# Side-chain swaps in a minibinder against an ABM domain-containing protein

Target, an ABM domain-containing protein from a Desulfobacteraceae bacterium: MTVKILIKRQFKDGALKDAHEMLTQARINAMGFKGYISSETLSGCDNPNKVNVLSLWQNKEAWDLYAKSDVRKENENKYANVLENPTEYETFILGMQM

Starting binder, 69 residues: SEEERREKLRRYFIEGDKYAEENGFIPDHYKAIPDEDDDDPVVVLIDHRNGRAIVVKNGKIEVKPIELV

Predicted starting complex, target first:
């Protein structure tokens, strides 16, 4: 069942160049995993350091394998110092569950 | 194979992202489009602010209006 992941990040002031590098590398890594469909980058209208990504995956298992992978963890660790707090996640199924 | 398809997707995204940087695009949406019967996948990088998309297919880059992708 197709899932959409809300990836929530709050970057420190002055870190948006590093944020761009982090997100670019994350996309490169994700495309190497089975089940990646798409992603989009969202900036807070009143807070440019609030940068969310909505990522679409074929199923939750595919996302979980990527999210637990060394390449995902390494990228999160590399850029941990430019985040105010660890990356947060919310997982959604497309449509209402009826 | 699925591994070969995923490696092509990574390569096509890297190529498309480099093209975007070199040509002043700021993509905000990214799509990996599988073809059920095609072994050559498609990567799309969309720049909504410019109304254009970078399409990477068959090792080639084409720029199209977003309405066509």
């Amino acid at each position: 069942m197709t899932v959409k992941i809300l990836i929530k990040r709050q970057f420190k002031d002055g870190a948006l160049k590093d944020a761009h590098e982090m997100l670019t590398q994350a996309r490169i890594n994700a495309m190497g995993f089975k089940g990646y469909i798409s992603s989009e980058t969202l900036s807070g209208c009143d807070n440019p350091n609030k940068v969310n990504v909505l990522s679409l995956w074929q199923n939750k298992e595919a996302w979980d394998l990527y999210a637990k992978s060394d390449v995902r963890k390494e990228n999160e660790n590399k850029y941990a110092n430019v985040l105010e707090n660890p990356t947060e996640y919310e997982t959604f199924i497309l449509g209402m569950q009826m | 194979s699925e591994e070969e398809r995923r490696e092509k997707l990574r390569r096509y995204f890297i190529e498309g992202d480099k093209y975007a940087e070199e040509n002043g695009f700021i993509p905000d949406h990214y799509k990996a489009i599988p073809d059920e019967d095609d072994d050559d996948p498609v990567v799309v990088l969309i720049d909504h602010r410019n109304g254009r998309a970078i399409v990477v297919k068959n090792g080639k880059i084409e720029v199209k209006p977003i309405e066509l992708v």

The site spans a target helix, the following loop and a strand. The binder's first helix lies against target R27, I28, M31, G32, F33 and K34. Its first strand pairs with the target strand through backbone hydrogen bonds, joining binder D28, Y30 and A32 to target T41, S39 and I37, respectively.

All structures and binding changes here are computed, with none measured at the bench. Each mutant is built on, and compared with, the best design so far, called the current lead.

## 1. F13W and I14V

Once F13W and I14V are made, the binder is predicted to grip the target far more loosely than the starting design does. In the starting helix, F13 rests on target R27, I28 and M31, and I14 on target I28. The mutant has no reliable modelled placement. A larger ring beside a shorter neighbour may spoil the fit, but neither swap is isolated.

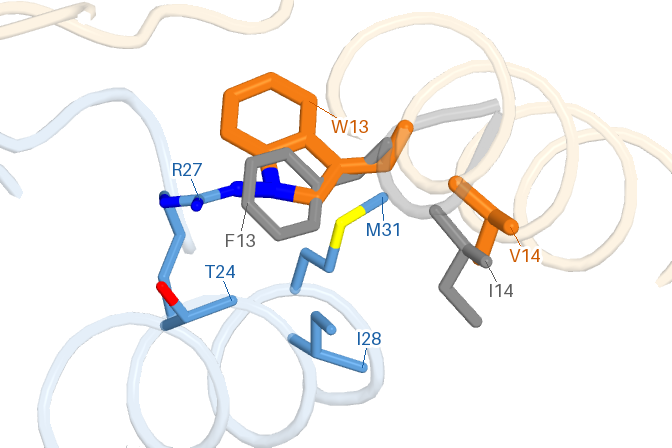
F13W and I14V near target T24, R27, I28 and M31, with old side chains gray, new ones orange and target residues blue. These views use one predicted model apiece and draw its polar contacts as dashes; some don't hold up in repeat predictions, and the text doesn't count them.

## 2. I14V and Y30L

If the binder receives I14V and Y30L, it is expected to bind much less strongly. Y30, on the pairing strand, originally lies against target R27 and hydrogen-bonds to it. Leucine lacks both ring and hydroxyl, while valine shortens the side chain facing target I28. Again the placement is uncertain. I14V is common to both mutants so far, which makes it suspect without establishing blame.

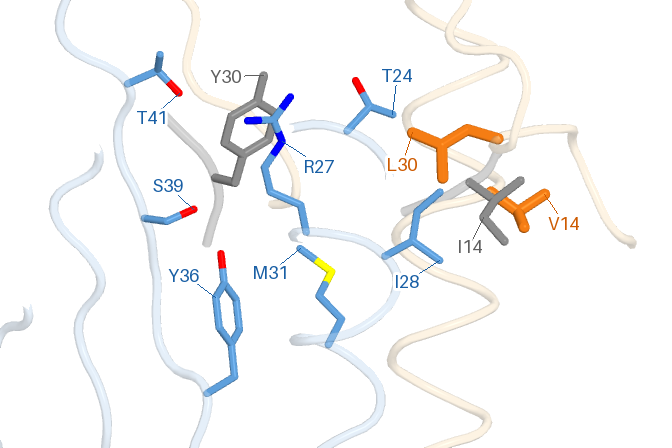
Y30L and I14V, overlaid on the starting pose, with target T24, R27, I28, M31, Y36, S39 and T41.

## 3. Y30F

The Y30F mutant has stronger predicted binding than the current lead. Phenylalanine gives up the hydrogen bond to target R27 but still lies against that residue and keeps the backbone pairing with target S39. The ring apparently matters more than the hydroxyl, which may not repay the cost of shedding water. Y30F is carried forward.

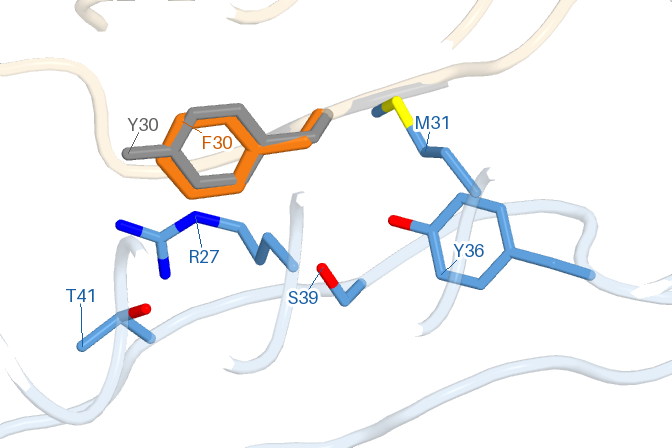
Y30F with target R27, M31, Y36, S39 and T41.

## 4. A32V

A32V is classed as affinity-reducing in the prediction. Like alanine, valine at this strand position touches target Y36 and pairs with target I37, and it also reaches target M31. Elsewhere, binder K31 settles on target S38, while binder R10 loses target G32. The extra bulk may shift the neighbouring helix.

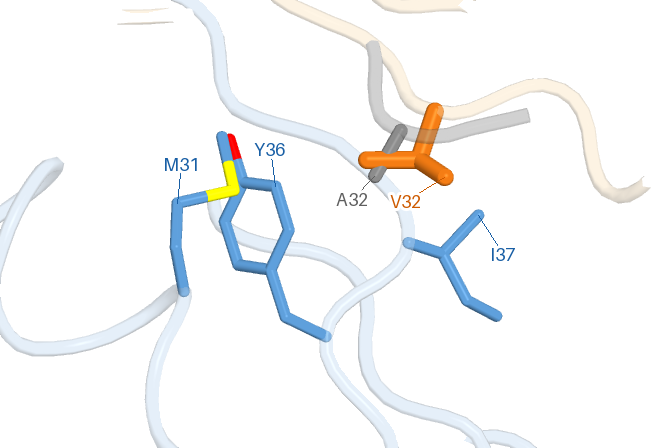
A32V with target M31, Y36 and I37.

## 5. E2R

E2R sends predicted binding down relative to the current lead. E2, at the start of the binder helix, only grazes target K34, but their charges are complementary. Arginine puts a positive charge beside that lysine, and repulsion is the likely cost.

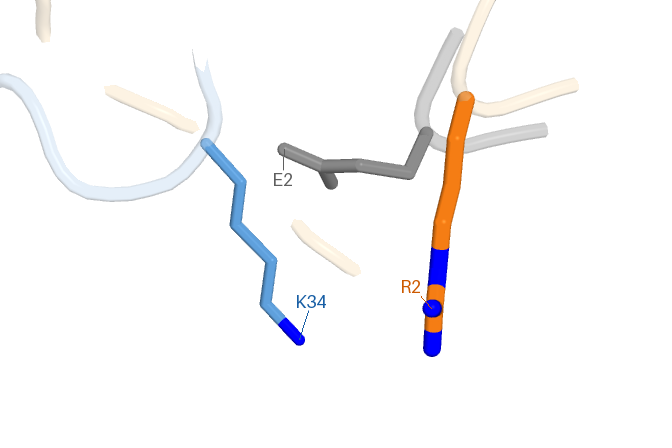
E2R with target K34.

## 6. K31M

K31M leaves the modelled hold on the target looser. The strand's lysine makes glancing contact with target I37 and S38, whereas methionine rests more fully on target S38. That closer contact does not explain the decline.

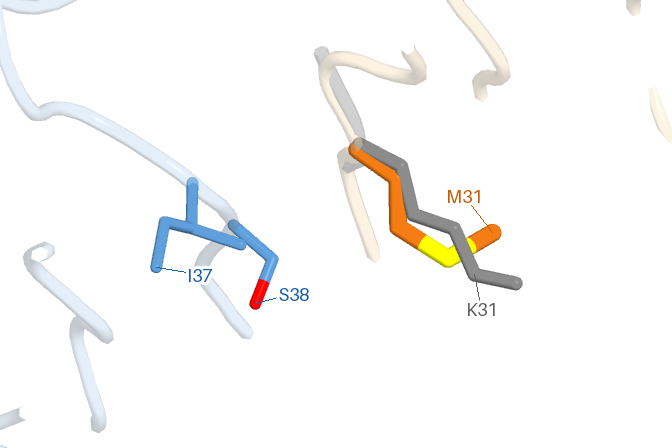
K31M with target I37 and S38.

## 7. A32G

With A32G, the binder is predicted to grip more loosely than the current lead. Glycine keeps the backbone bond to target I37 but has no methyl group to set against target Y36. Binder R10 also loses target M31 and G32, although binder K31 gains target S38. Lost packing and a more flexible strand plausibly contribute.

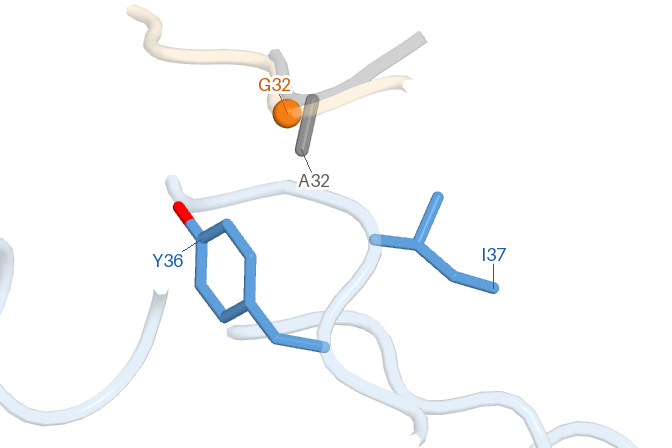
A32G with target Y36 and I37.

## 8. L9V and A32S

Given L9V and A32S, the binder is expected to bind less strongly. In the helix, V9 packs against target M31, which leucine only brushed. In the strand, S32 retains alanine's contacts with target Y36 and I37. Binder F30 and K31 gain target M31 and S38, respectively, but binder R6 loses target F33 and binder R10 loses target M31. The helix may sit less well, though neither swap can be singled out.

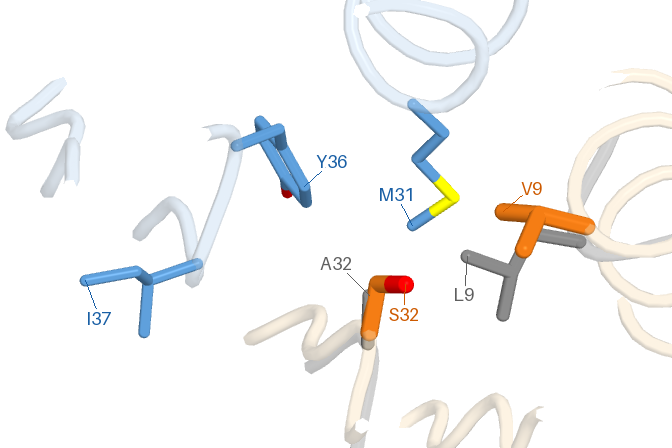
A32S and L9V with target M31, Y36 and I37.

## 9. F13Y

For F13Y, predicted binding is on par with the current lead. Tyrosine preserves the helix's packing on target R27, I28 and M31 and adds a hydrogen bond to target R27. Binder R6 also forms bonds to the backbone of target M31 and F33. The new bonds may merely replace those made with water, and F13 stays.

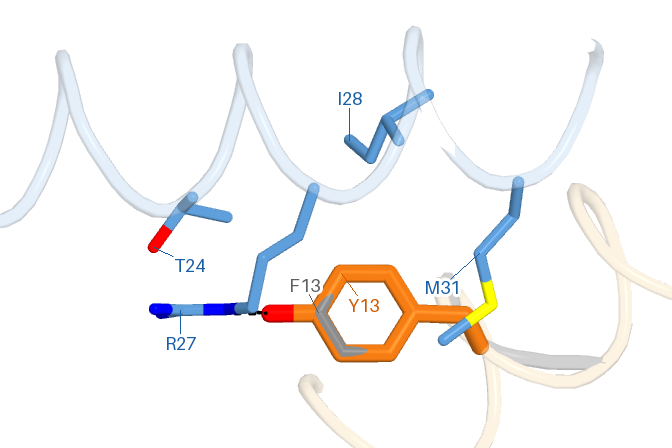
F13Y with target T24, R27, I28 and M31.

## 10. R10Q and D17V

Together, R10Q and D17V are classed as affinity-enhancing in the prediction. Glutamine keeps arginine's packing on target M31 and G32 and adds a hydrogen bond to the backbone of target I28. Further along the binder helix, valine sits against target T24, which aspartate scarcely reached. An amide suits an exposed carbonyl, and valine suits threonine's methyl group, so either swap could help. Both join Y30F in the current lead.

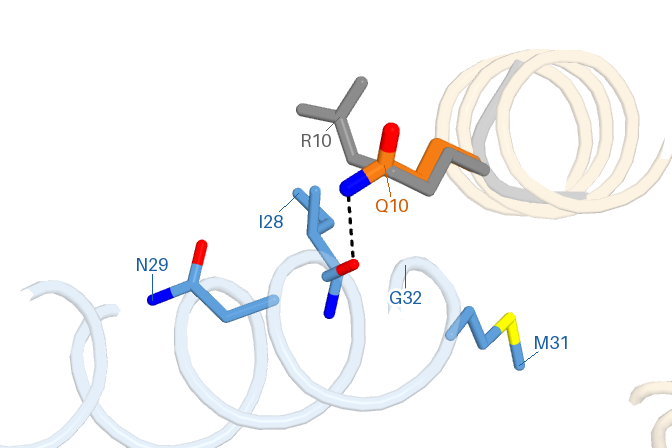
R10Q with target I28, N29, M31 and G32.

## 11. D28L

D28L sends predicted binding sharply down. Leucine keeps the strand's backbone pairing with target T41 and adds side-chain contact there, but a hydrogen bond between the binder's F30 backbone and target Y36 disappears. These changes hardly account for so large a drop. Aspartate may help shape this end of the strand.

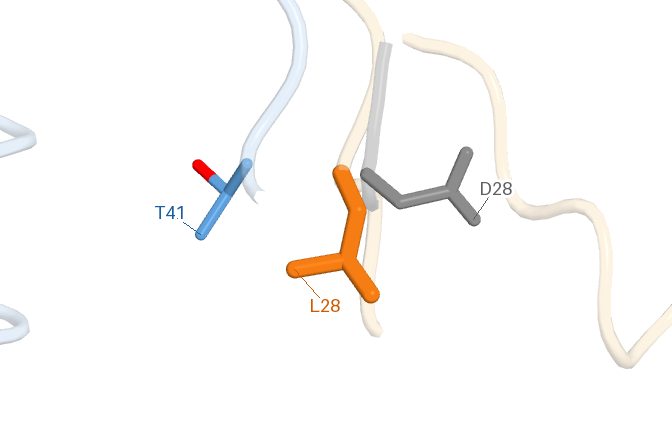
D28L with target T41.

## 12. Q10R and F30Y

Q10R and F30Y leave the modelled hold looser than in the current lead. Arginine touches target I28 but loses glutamine's backbone bond there, along with the packing on target M31 and G32. Tyrosine keeps its contacts with target R27 and S39, while its backbone bond to target Y36 is lost. The result agrees with the earlier preference for F30, but does not isolate position 10.

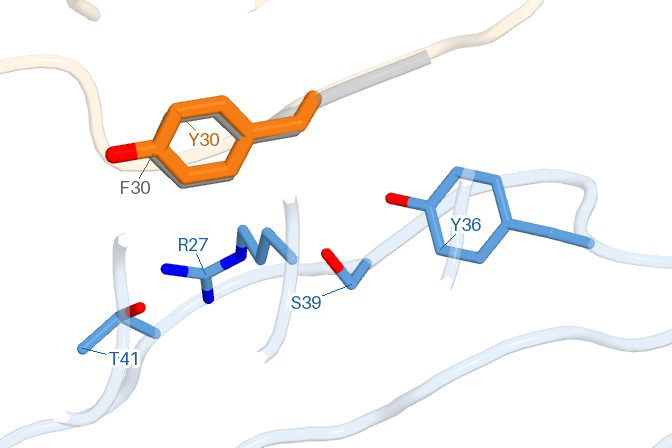
F30Y with target R27, Y36, S39 and T41.

## 13. A32V

When A32V is made on the current lead, the predicted grip is about as tight as before. Valine keeps alanine's contacts with target Y36 and I37, this time without reaching target M31. Binder R6 trades packing on target K34 for a bond to the backbone of target G32. The contrast with mutant 4 suggests that tolerance of valine depends on its surroundings, perhaps on Q10 having replaced R10. A32 stays.

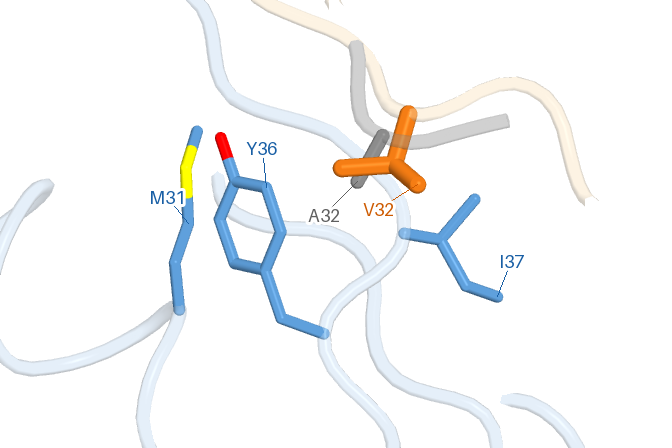
A32V with target M31, Y36 and I37.

## 14. E2R and F30M

If E2R and F30M are introduced, the binder is expected to bind much less strongly. R2 again brings like charge close to target K34. Methionine maintains the contacts with target R27 and S39, but its backbone no longer bonds to target Y36. E2R alone cost less on an earlier lead, so losing the ring probably adds to the penalty.

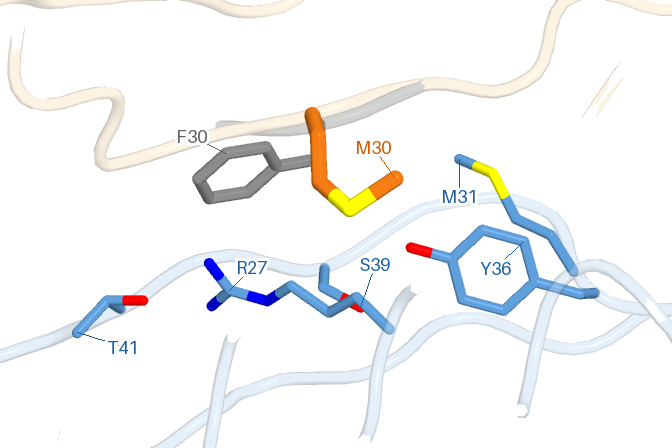
F30M with target R27, M31, Y36, S39 and T41.

## 15. K31I

The K31I mutant matches the current lead in predicted binding. Isoleucine rests on target S38, as lysine does in this lead, so a positive charge seems dispensable here. Its branched shape may suit a strand better than methionine's, although the two were tried on different leads. K31 stays.

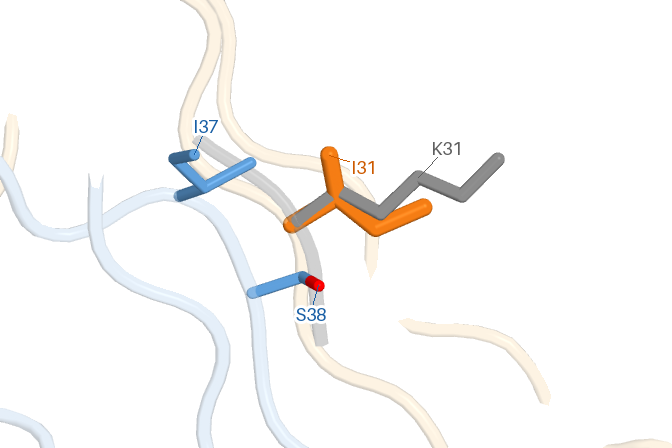
K31I with target I37 and S38.

## 16. R6W

R6W is classed as affinity-reducing in the prediction. Arginine reaches from the binder helix across target G32, F33 and K34. Tryptophan leaves target G32 and covers target F33, K34, G35 and Y36. Binder E2 gains a salt bridge with target K34, and binder A32 touches target M31. The added contacts do not explain the loss, though a flexible polar chain may suit this loop better than a rigid ring.

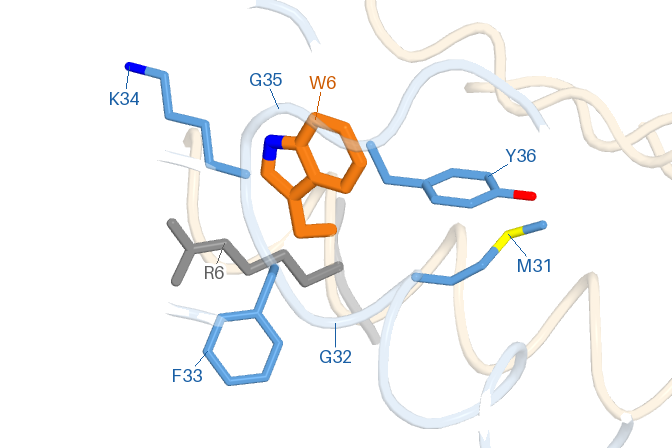
R6W with target M31, G32, F33, K34, G35 and Y36.

## 17. H29R

H29R leaves predicted binding flat. The strand's histidine already lies against target E40 and hydrogen-bonds to it. Arginine keeps the packing and forms a salt bridge instead, apparently an even exchange. H29 stays.

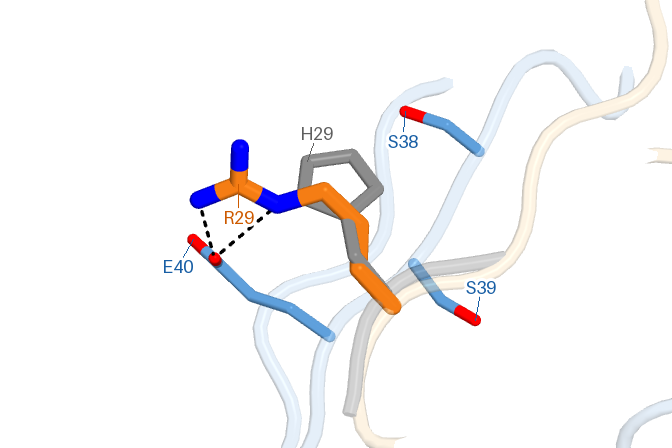
H29R with target S38, S39 and E40.

## Final design

The best design is mutant 10, which carries R10Q, D17V and Y30F. Its modelled interface is confidently placed, and its predicted binding is far stronger than that of the starting design.

Final sequence: SEEERREKLQRYFIEGVKYAEENGFIPDHFKAIPDEDDDDPVVVLIDHRNGRAIVVKNGKIEVKPIELV

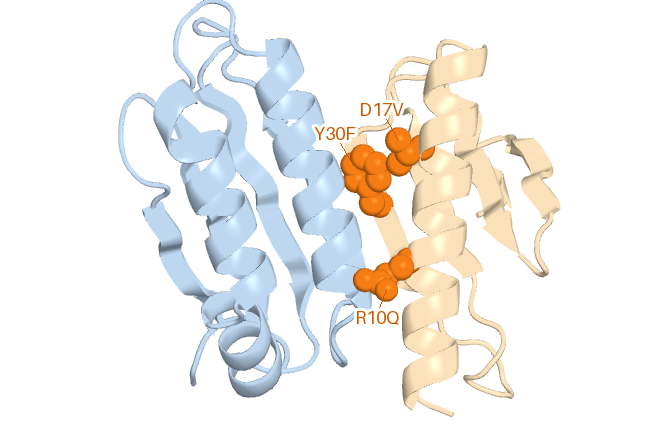
The final complex, with the target pale blue, the binder pale orange and side chains that differ from the start as orange spheres.

## What the predictions favor

The modelled interface rests on a paired strand and an adjoining helix. In the binder strand, the predictions favor backbone bonds from positions 28, 30 and 32 to target T41, S39 and I37. They prefer aspartate to leucine at 28, phenylalanine at 30 against target R27, and alanine at 32 against target Y36. Position 29 accepts histidine or arginine opposite target E40, and position 31 accepts lysine or isoleucine over target S38.

In the binder helix, they favor phenylalanine or tyrosine at 13 over target R27, I28 and M31, with I14 retained beside it. Q10, bonding to the backbone of target I28, and V17, against target T24, are favored as a pair. E2 and R6 suit the loop around target K34. Binder E21 also bonds to target H20 and binder V43 touches target M31, though neither position was varied.

The predictions argue against positive charge at binder position 2, tryptophan at 6, leucine at 28, methionine at 31 and glycine at 32. Valine at 32 is neutral at best. Tryptophan at 13, valine at 14 and non-aromatic residues at 30 also warrant caution, though they appear only in double swaps. Extra contacts or hydrogen bonds alone are a poor guide to predicted binding at this site.